# Design review: a minibinder for a bacterial copper(I)-binding protein

The site on the copper(I)-binding protein of *Thiohalomonas denitrificans* posed a problem of mixed chemistry. Its strands and loops placed flexible, nonpolar methionines beside histidines and positively charged side chains, so a binder had to cover greasy surface without stranding polar groups away from water.

Target sequence: MMKVLKTLMIPAFLCLSAAVQAAGNGVMVEDPWIREAPPTSKAMAGYMVLHNHGENERALVAAQSPAYDNVMLHRTIVEDGLAKMVHQMKVTIPAGGSVTFEPKGYHLMLMKPKQALKAGEKVPVTLEFANGEKMELMYEVRPGGSMGGMSGEKMDHSSMSH

Starting 90-residue minibinder: EAAASGRYRIVLRFPPSIEEKEADIREIIRRLRREGIDIRARIVRVRVRRRRGSYALLIIEARSAEALDRLLDSPGFDQLLLEAMFEELQ

All structures and effects on binding were computed predictions, not measurements. Each variant was built on and compared with the baseline, meaning the best design up to that point.

## Helix 4 and the target's strands

The binder carrying Asp78Glu was predicted to bind far better than the starting baseline. Both acids, on helix 4, formed a salt bridge with target Arg35 and a hydrogen bond with target Tyr47, but glutamate also rested against that tyrosine instead of target Pro103. Binder strand 1 gained a backbone hydrogen bond to target Ala83. The extra methylene may have let the acid reach its partners while the binder settled more comfortably. The edit was kept.

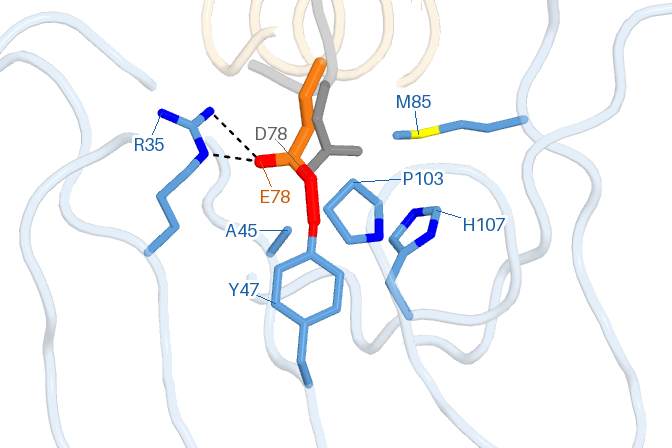
Asp78Glu, with the old side chain gray, the new one orange and target residues blue, including Arg35, Tyr47 and Pro103. Dashes in these pictures mark polar contacts in a single prediction; a bond that most other predictions lack is treated as absent in the text.

Met85Gln/Phe86Ala yielded a binder expected to grip far less firmly than the baseline, and was dropped. On helix 4, Gln85 lost methionine's contact with target His74, while Ala86 still touched target Lys42 and Met111 but no longer Lys112. Removing a broad aromatic surface was a plausible cost, although this variant could not separate the two edits.

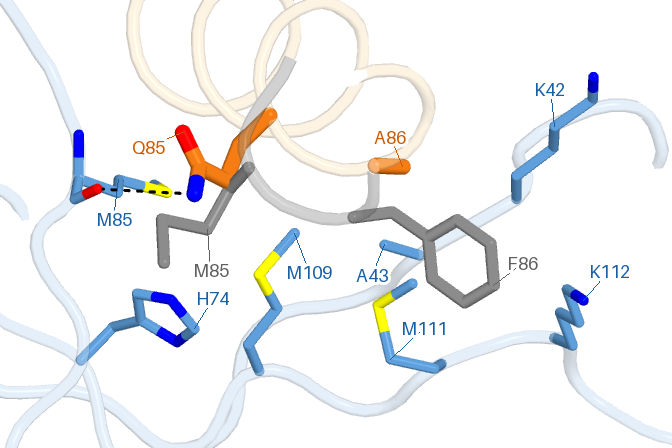
Met85Gln/Phe86Ala beside target Lys42, His74, Met109, Met111 and Lys112.

## Strand 1 and helix 2

The predicted effect of Val11Ala/Arg31Ala was to improve binding over the baseline. On strand 1, Ala11 gave up valine's packing against target Leu82 but retained the backbone hydrogen bonds to target Gly81 and Ala83, and neighboring Ile10 gained contact with target Val78 and Ala83. Position 31, on helix 2, had no lasting contact before or after. The smaller side chain may have let the strand sit closer, but neither edit was tested alone. Both were carried forward.

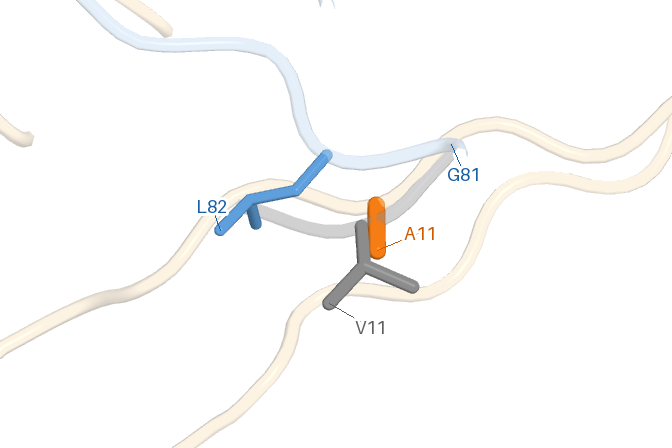
Val11Ala beside target Gly81 and Leu82.

In the modelled complex, Glu27Arg bound about as favorably as the baseline. Arginine reached from helix 2 to target Met150, where glutamate had made no stable contact. The added contact brought no evident benefit, and the baseline stood.

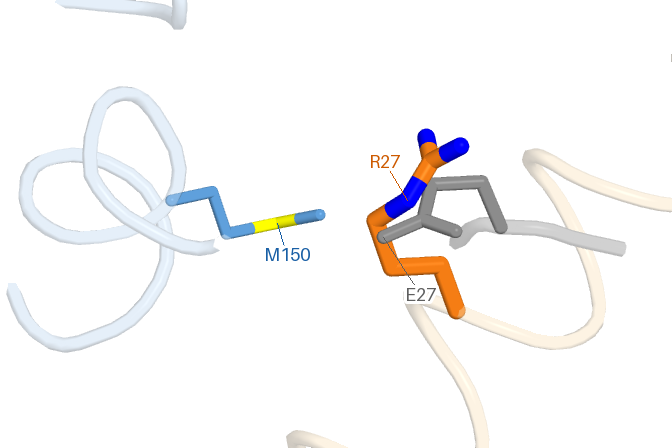
Glu27Arg with target Met150.

## The methionine-rich face and its flanks

The computed binding of Leu12Ile/Glu27Arg/Met85Gln surpassed the baseline's. Binder position 12 only grazed target Leu82 and Ala83 in either form, and position 27 held no persistent contact. Gln85 preserved methionine's packing against target His74, Met85 and Met109 and added a hydrogen bond to His74. An amide of similar length to methionine plausibly suited this partly polar spot, though the bond had been absent alongside Phe86Ala and the edit was never isolated. All three edits entered the baseline.

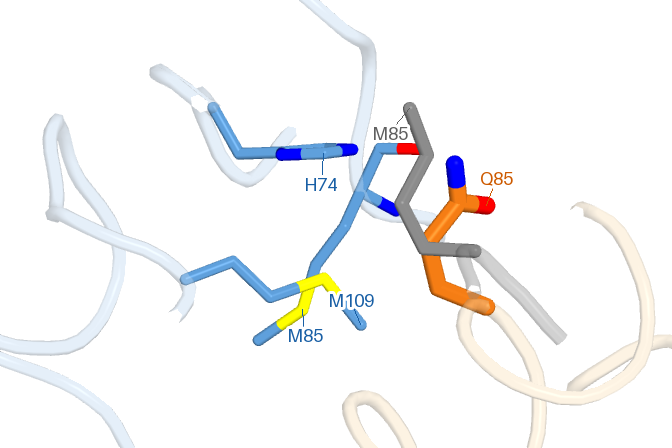
Binder edit Met85Gln against target His74, Met85 and Met109.

Leu82Phe greatly weakened predicted affinity and was discarded. The binder's leucine, midway along helix 4, had nestled among target Ala43, Met44, Met85 and Met109. Phenylalanine touched all of these, plus Ala45 and His107. The contacts alone did not explain the loss; the rigid ring may have crowded a space that leucine already filled.

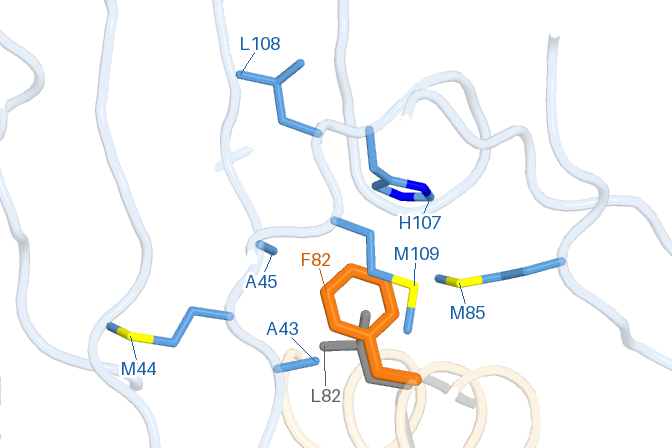
Binder edit Leu82Phe among target Ala43, Met44, Ala45, Met85, His107 and Met109.

## The strand pairing and the lysine rim

With Tyr8Asn/Ile10Val/Glu88Leu, the binder matched the baseline in predicted binding. Binder positions 8 and 88 made no regular contact in either form. The shorter Val10 only brushed target Val78, Gly81 and Ala83, against which isoleucine had packed. New contacts from helix 2 to target Met147 and Met150 may have compensated. The edits were not retained.

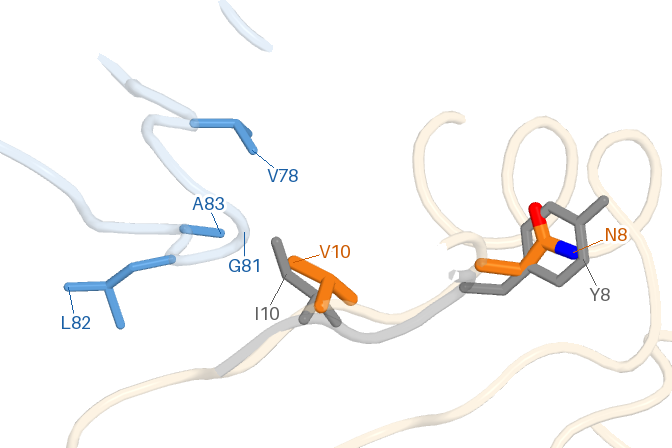
Tyr8Asn/Ile10Val with target Val78, Gly81, Leu82 and Ala83.

Ile10Ser/Phe86Glu gave a far looser modelled grip than the baseline and was rejected. Ser10 lost nearly all of isoleucine's packing. Glu86 stayed against target Lys42 but exchanged Met111 and Lys112 for Met109, forming no salt bridge with either lysine, and the binder shifted on the target. Making two hydrophobic contact points polar at once probably loosened its seating.

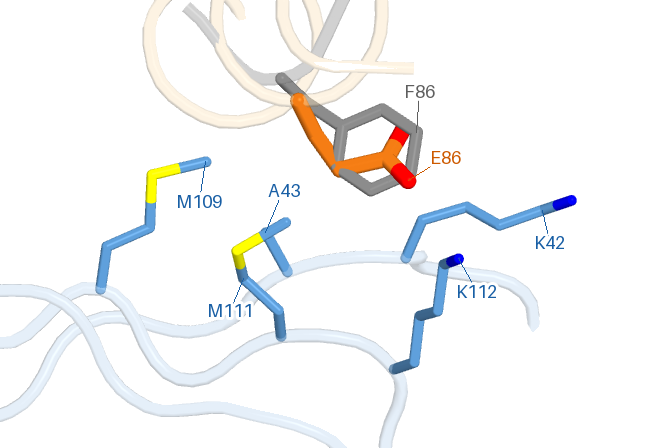
Phe86Glu near target Lys42, Met109, Met111 and Lys112.

What Ala11Leu/Phe86Ile/Gln90Asn did to predicted binding was to reduce it sharply, so the baseline remained. Leu11 kept the backbone pairing and touched target Leu82, although binder Ile10 lost target Ala83. Ile86 no longer reached target Lys112, which instead formed a hydrogen bond with the binder's terminal Asn90. Renewed bulk at position 11, loss of the ring at 86, or both could have outweighed the additions.

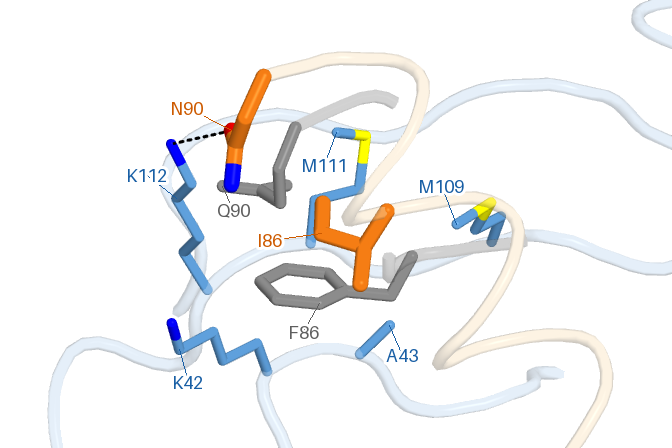
Phe86Ile/Gln90Asn near target Lys42, Met111 and Lys112.

Modelled with the target, Glu83Gln bound about as well as the baseline and was not adopted. The helix 4 glutamate had only skimmed target Ser41 and Lys42, and glutamine made no sustained contact. The negative charge therefore seemed to contribute little, despite the nearby lysine.

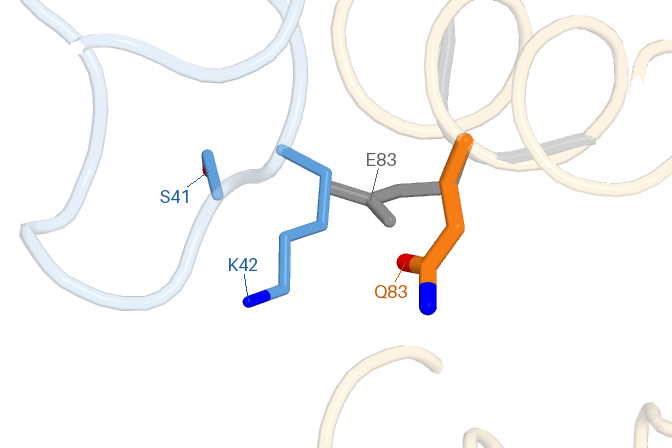
Glu83Gln beside target Ser41 and Lys42.

## Along the contact face of helix 4

The predicted binding of Asp73Ser/Glu78Met/Leu81Thr fell far below the baseline's, and the edits were dropped. Ser73, on helix 3, lost the salt bridge to target Lys104, although binder Asp69 formed one instead. Met78 packed broadly, including against target Tyr47, Pro103 and His107, but gave up the salt bridge to Arg35 and the hydrogen bond to Tyr47. Thr81 kept target Met85 and lost Ala83. Nonpolar packing probably could not replace the acid's polar bonds, though any of the edits might have contributed.

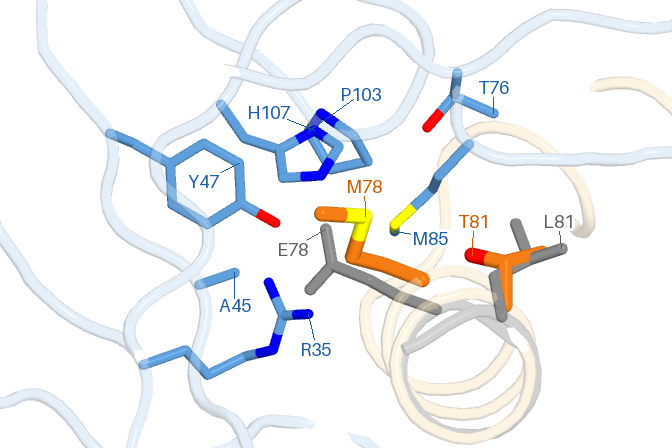
Glu78Met/Leu81Thr with target Arg35, Tyr47, Met85, Pro103 and His107.

Gln85Tyr cut computed affinity steeply and was not kept. Like glutamine, tyrosine formed a hydrogen bond with target His74 and lay against His74, Met85 and Met109, so its own contacts did not explain the result. Binder Leu89 lost target Met72 and binder Pro75 lost target Gly144, suggesting that the larger side chain disturbed the fit along the helix.

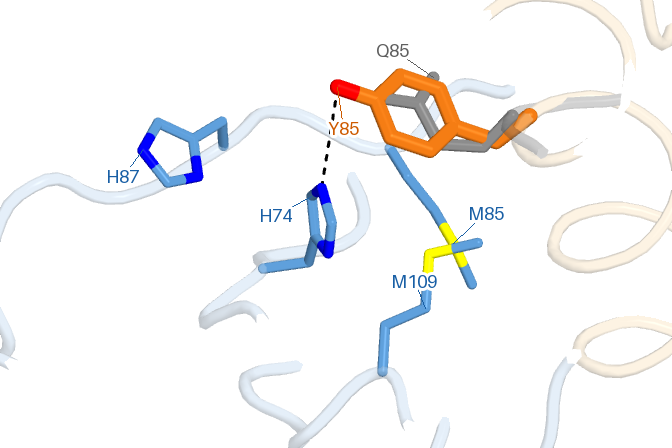
Gln85Tyr beside target His74, Met85, His87 and Met109.

A binder bearing Arg13Trp/Phe77Leu/Leu81Thr was predicted to trail the baseline by a wide margin and was set aside. Trp13, on strand 1, gained packing against target Leu82. However, Phe77 and Leu81 had both covered target Ala83; Leu77 made no consistent contact, and Thr81 lay against target Lys84 and Met85. Uncovering Ala83 may have been costly. Both variants containing Leu81Thr fared poorly, but neither isolated it.

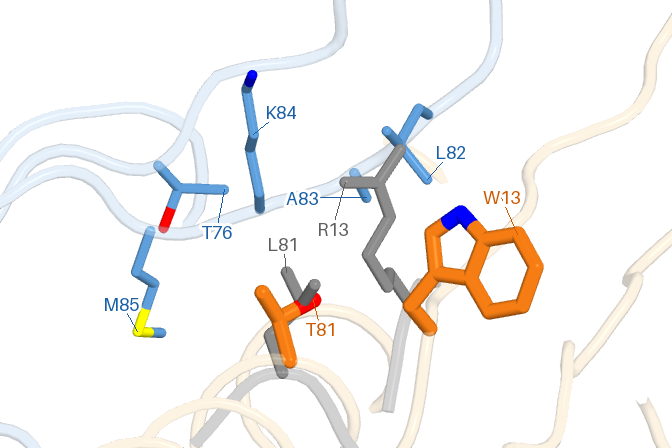
Arg13Trp/Leu81Thr with target Leu82, Ala83, Lys84 and Met85.

In the computed complex, Phe86Asn bound far less favorably than the baseline and was discarded. The ring had lain against target Lys42, Met111 and Lys112, whereas asparagine made only glancing contacts. The binder moved, and its Gln85 lost the hydrogen bond to target His74. This single edit implicated Phe86 directly, consistent with the earlier replacements. Its broad ring probably steadied the helix against the methionine and the lysines' hydrocarbon stems.

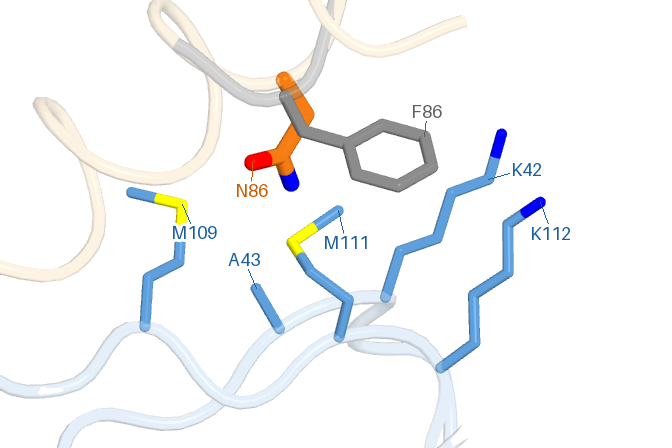
Phe86Asn near target Lys42, Ala43, Met111 and Lys112.

Arg34Lys/Leu82Phe/Phe86Pro left a binder expected to hold far less firmly than the baseline, and was also dropped. Lys34, on helix 2, lost a faint contact with target Ser158. The binder changed position, its Phe82 lying against target Lys42 and Met111, away from leucine's former site, while Pro86 made no stable contact. Proline removed the aromatic surface and, lacking a backbone amide hydrogen, may also have distorted the helix.

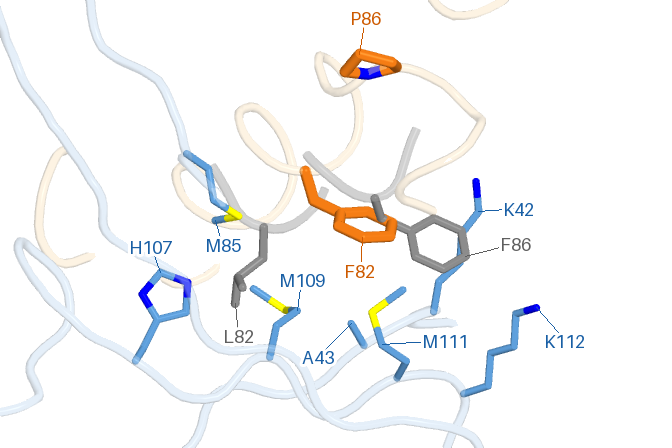
Binder edits Leu82Phe/Phe86Pro with target Lys42, Ala43, Met85, Met109 and Met111.

## The whole interface

The best design was the baseline established by Leu12Ile/Glu27Arg/Met85Gln. In full it carried Val11Ala/Leu12Ile/Glu27Arg/Arg31Ala/Asp78Glu/Met85Gln and was predicted to bind far better than the start, with a confidently modelled interface.

Final sequence: EAAASGRYRIAIRFPPSIEEKEADIRRIIRALRREGIDIRARIVRVRVRRRRGSYALLIIEARSAEALDRLLDSPGFEQLLLEAQFEELQ

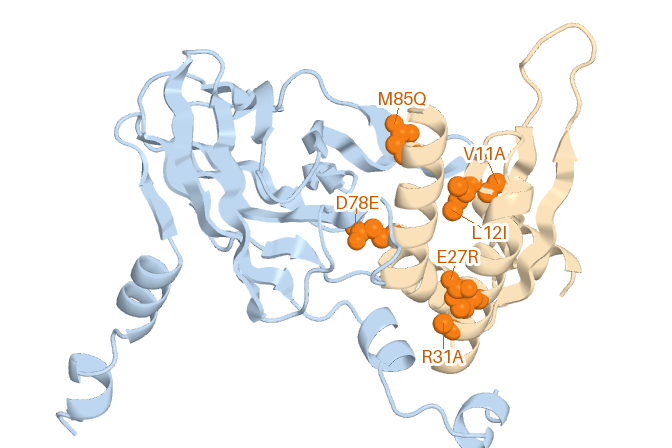
The final complex, with the target pale blue, the binder pale orange and side chains that differ from the start as orange spheres.

The predictions favored an interface carried by helix 4, with polar partners around a closely fitted hydrophobic center. On the binder, that meant glutamate at 78 for target Arg35 and Tyr47, leucine at 82 among the methionines, and phenylalanine at 86 across target Lys42, Met111 and Lys112. With less direct support, they favored glutamine at 85 for target His74, large nonpolar side chains at 77 and 81 over target Ala83, and a small residue at 11 beside a nonpolar one at 10, where strand 1 paired with the target's backbone.

The predictions were indifferent to the single charge edits at binder positions 27 and 83. They disfavored the aromatic rings tried at 82 and 85, the variant lacking an acid at 78, and every variant that replaced Phe86. Extra contacts alone were a poor guide to predicted affinity, which appeared to depend more on matching each side chain's size and polarity to its site.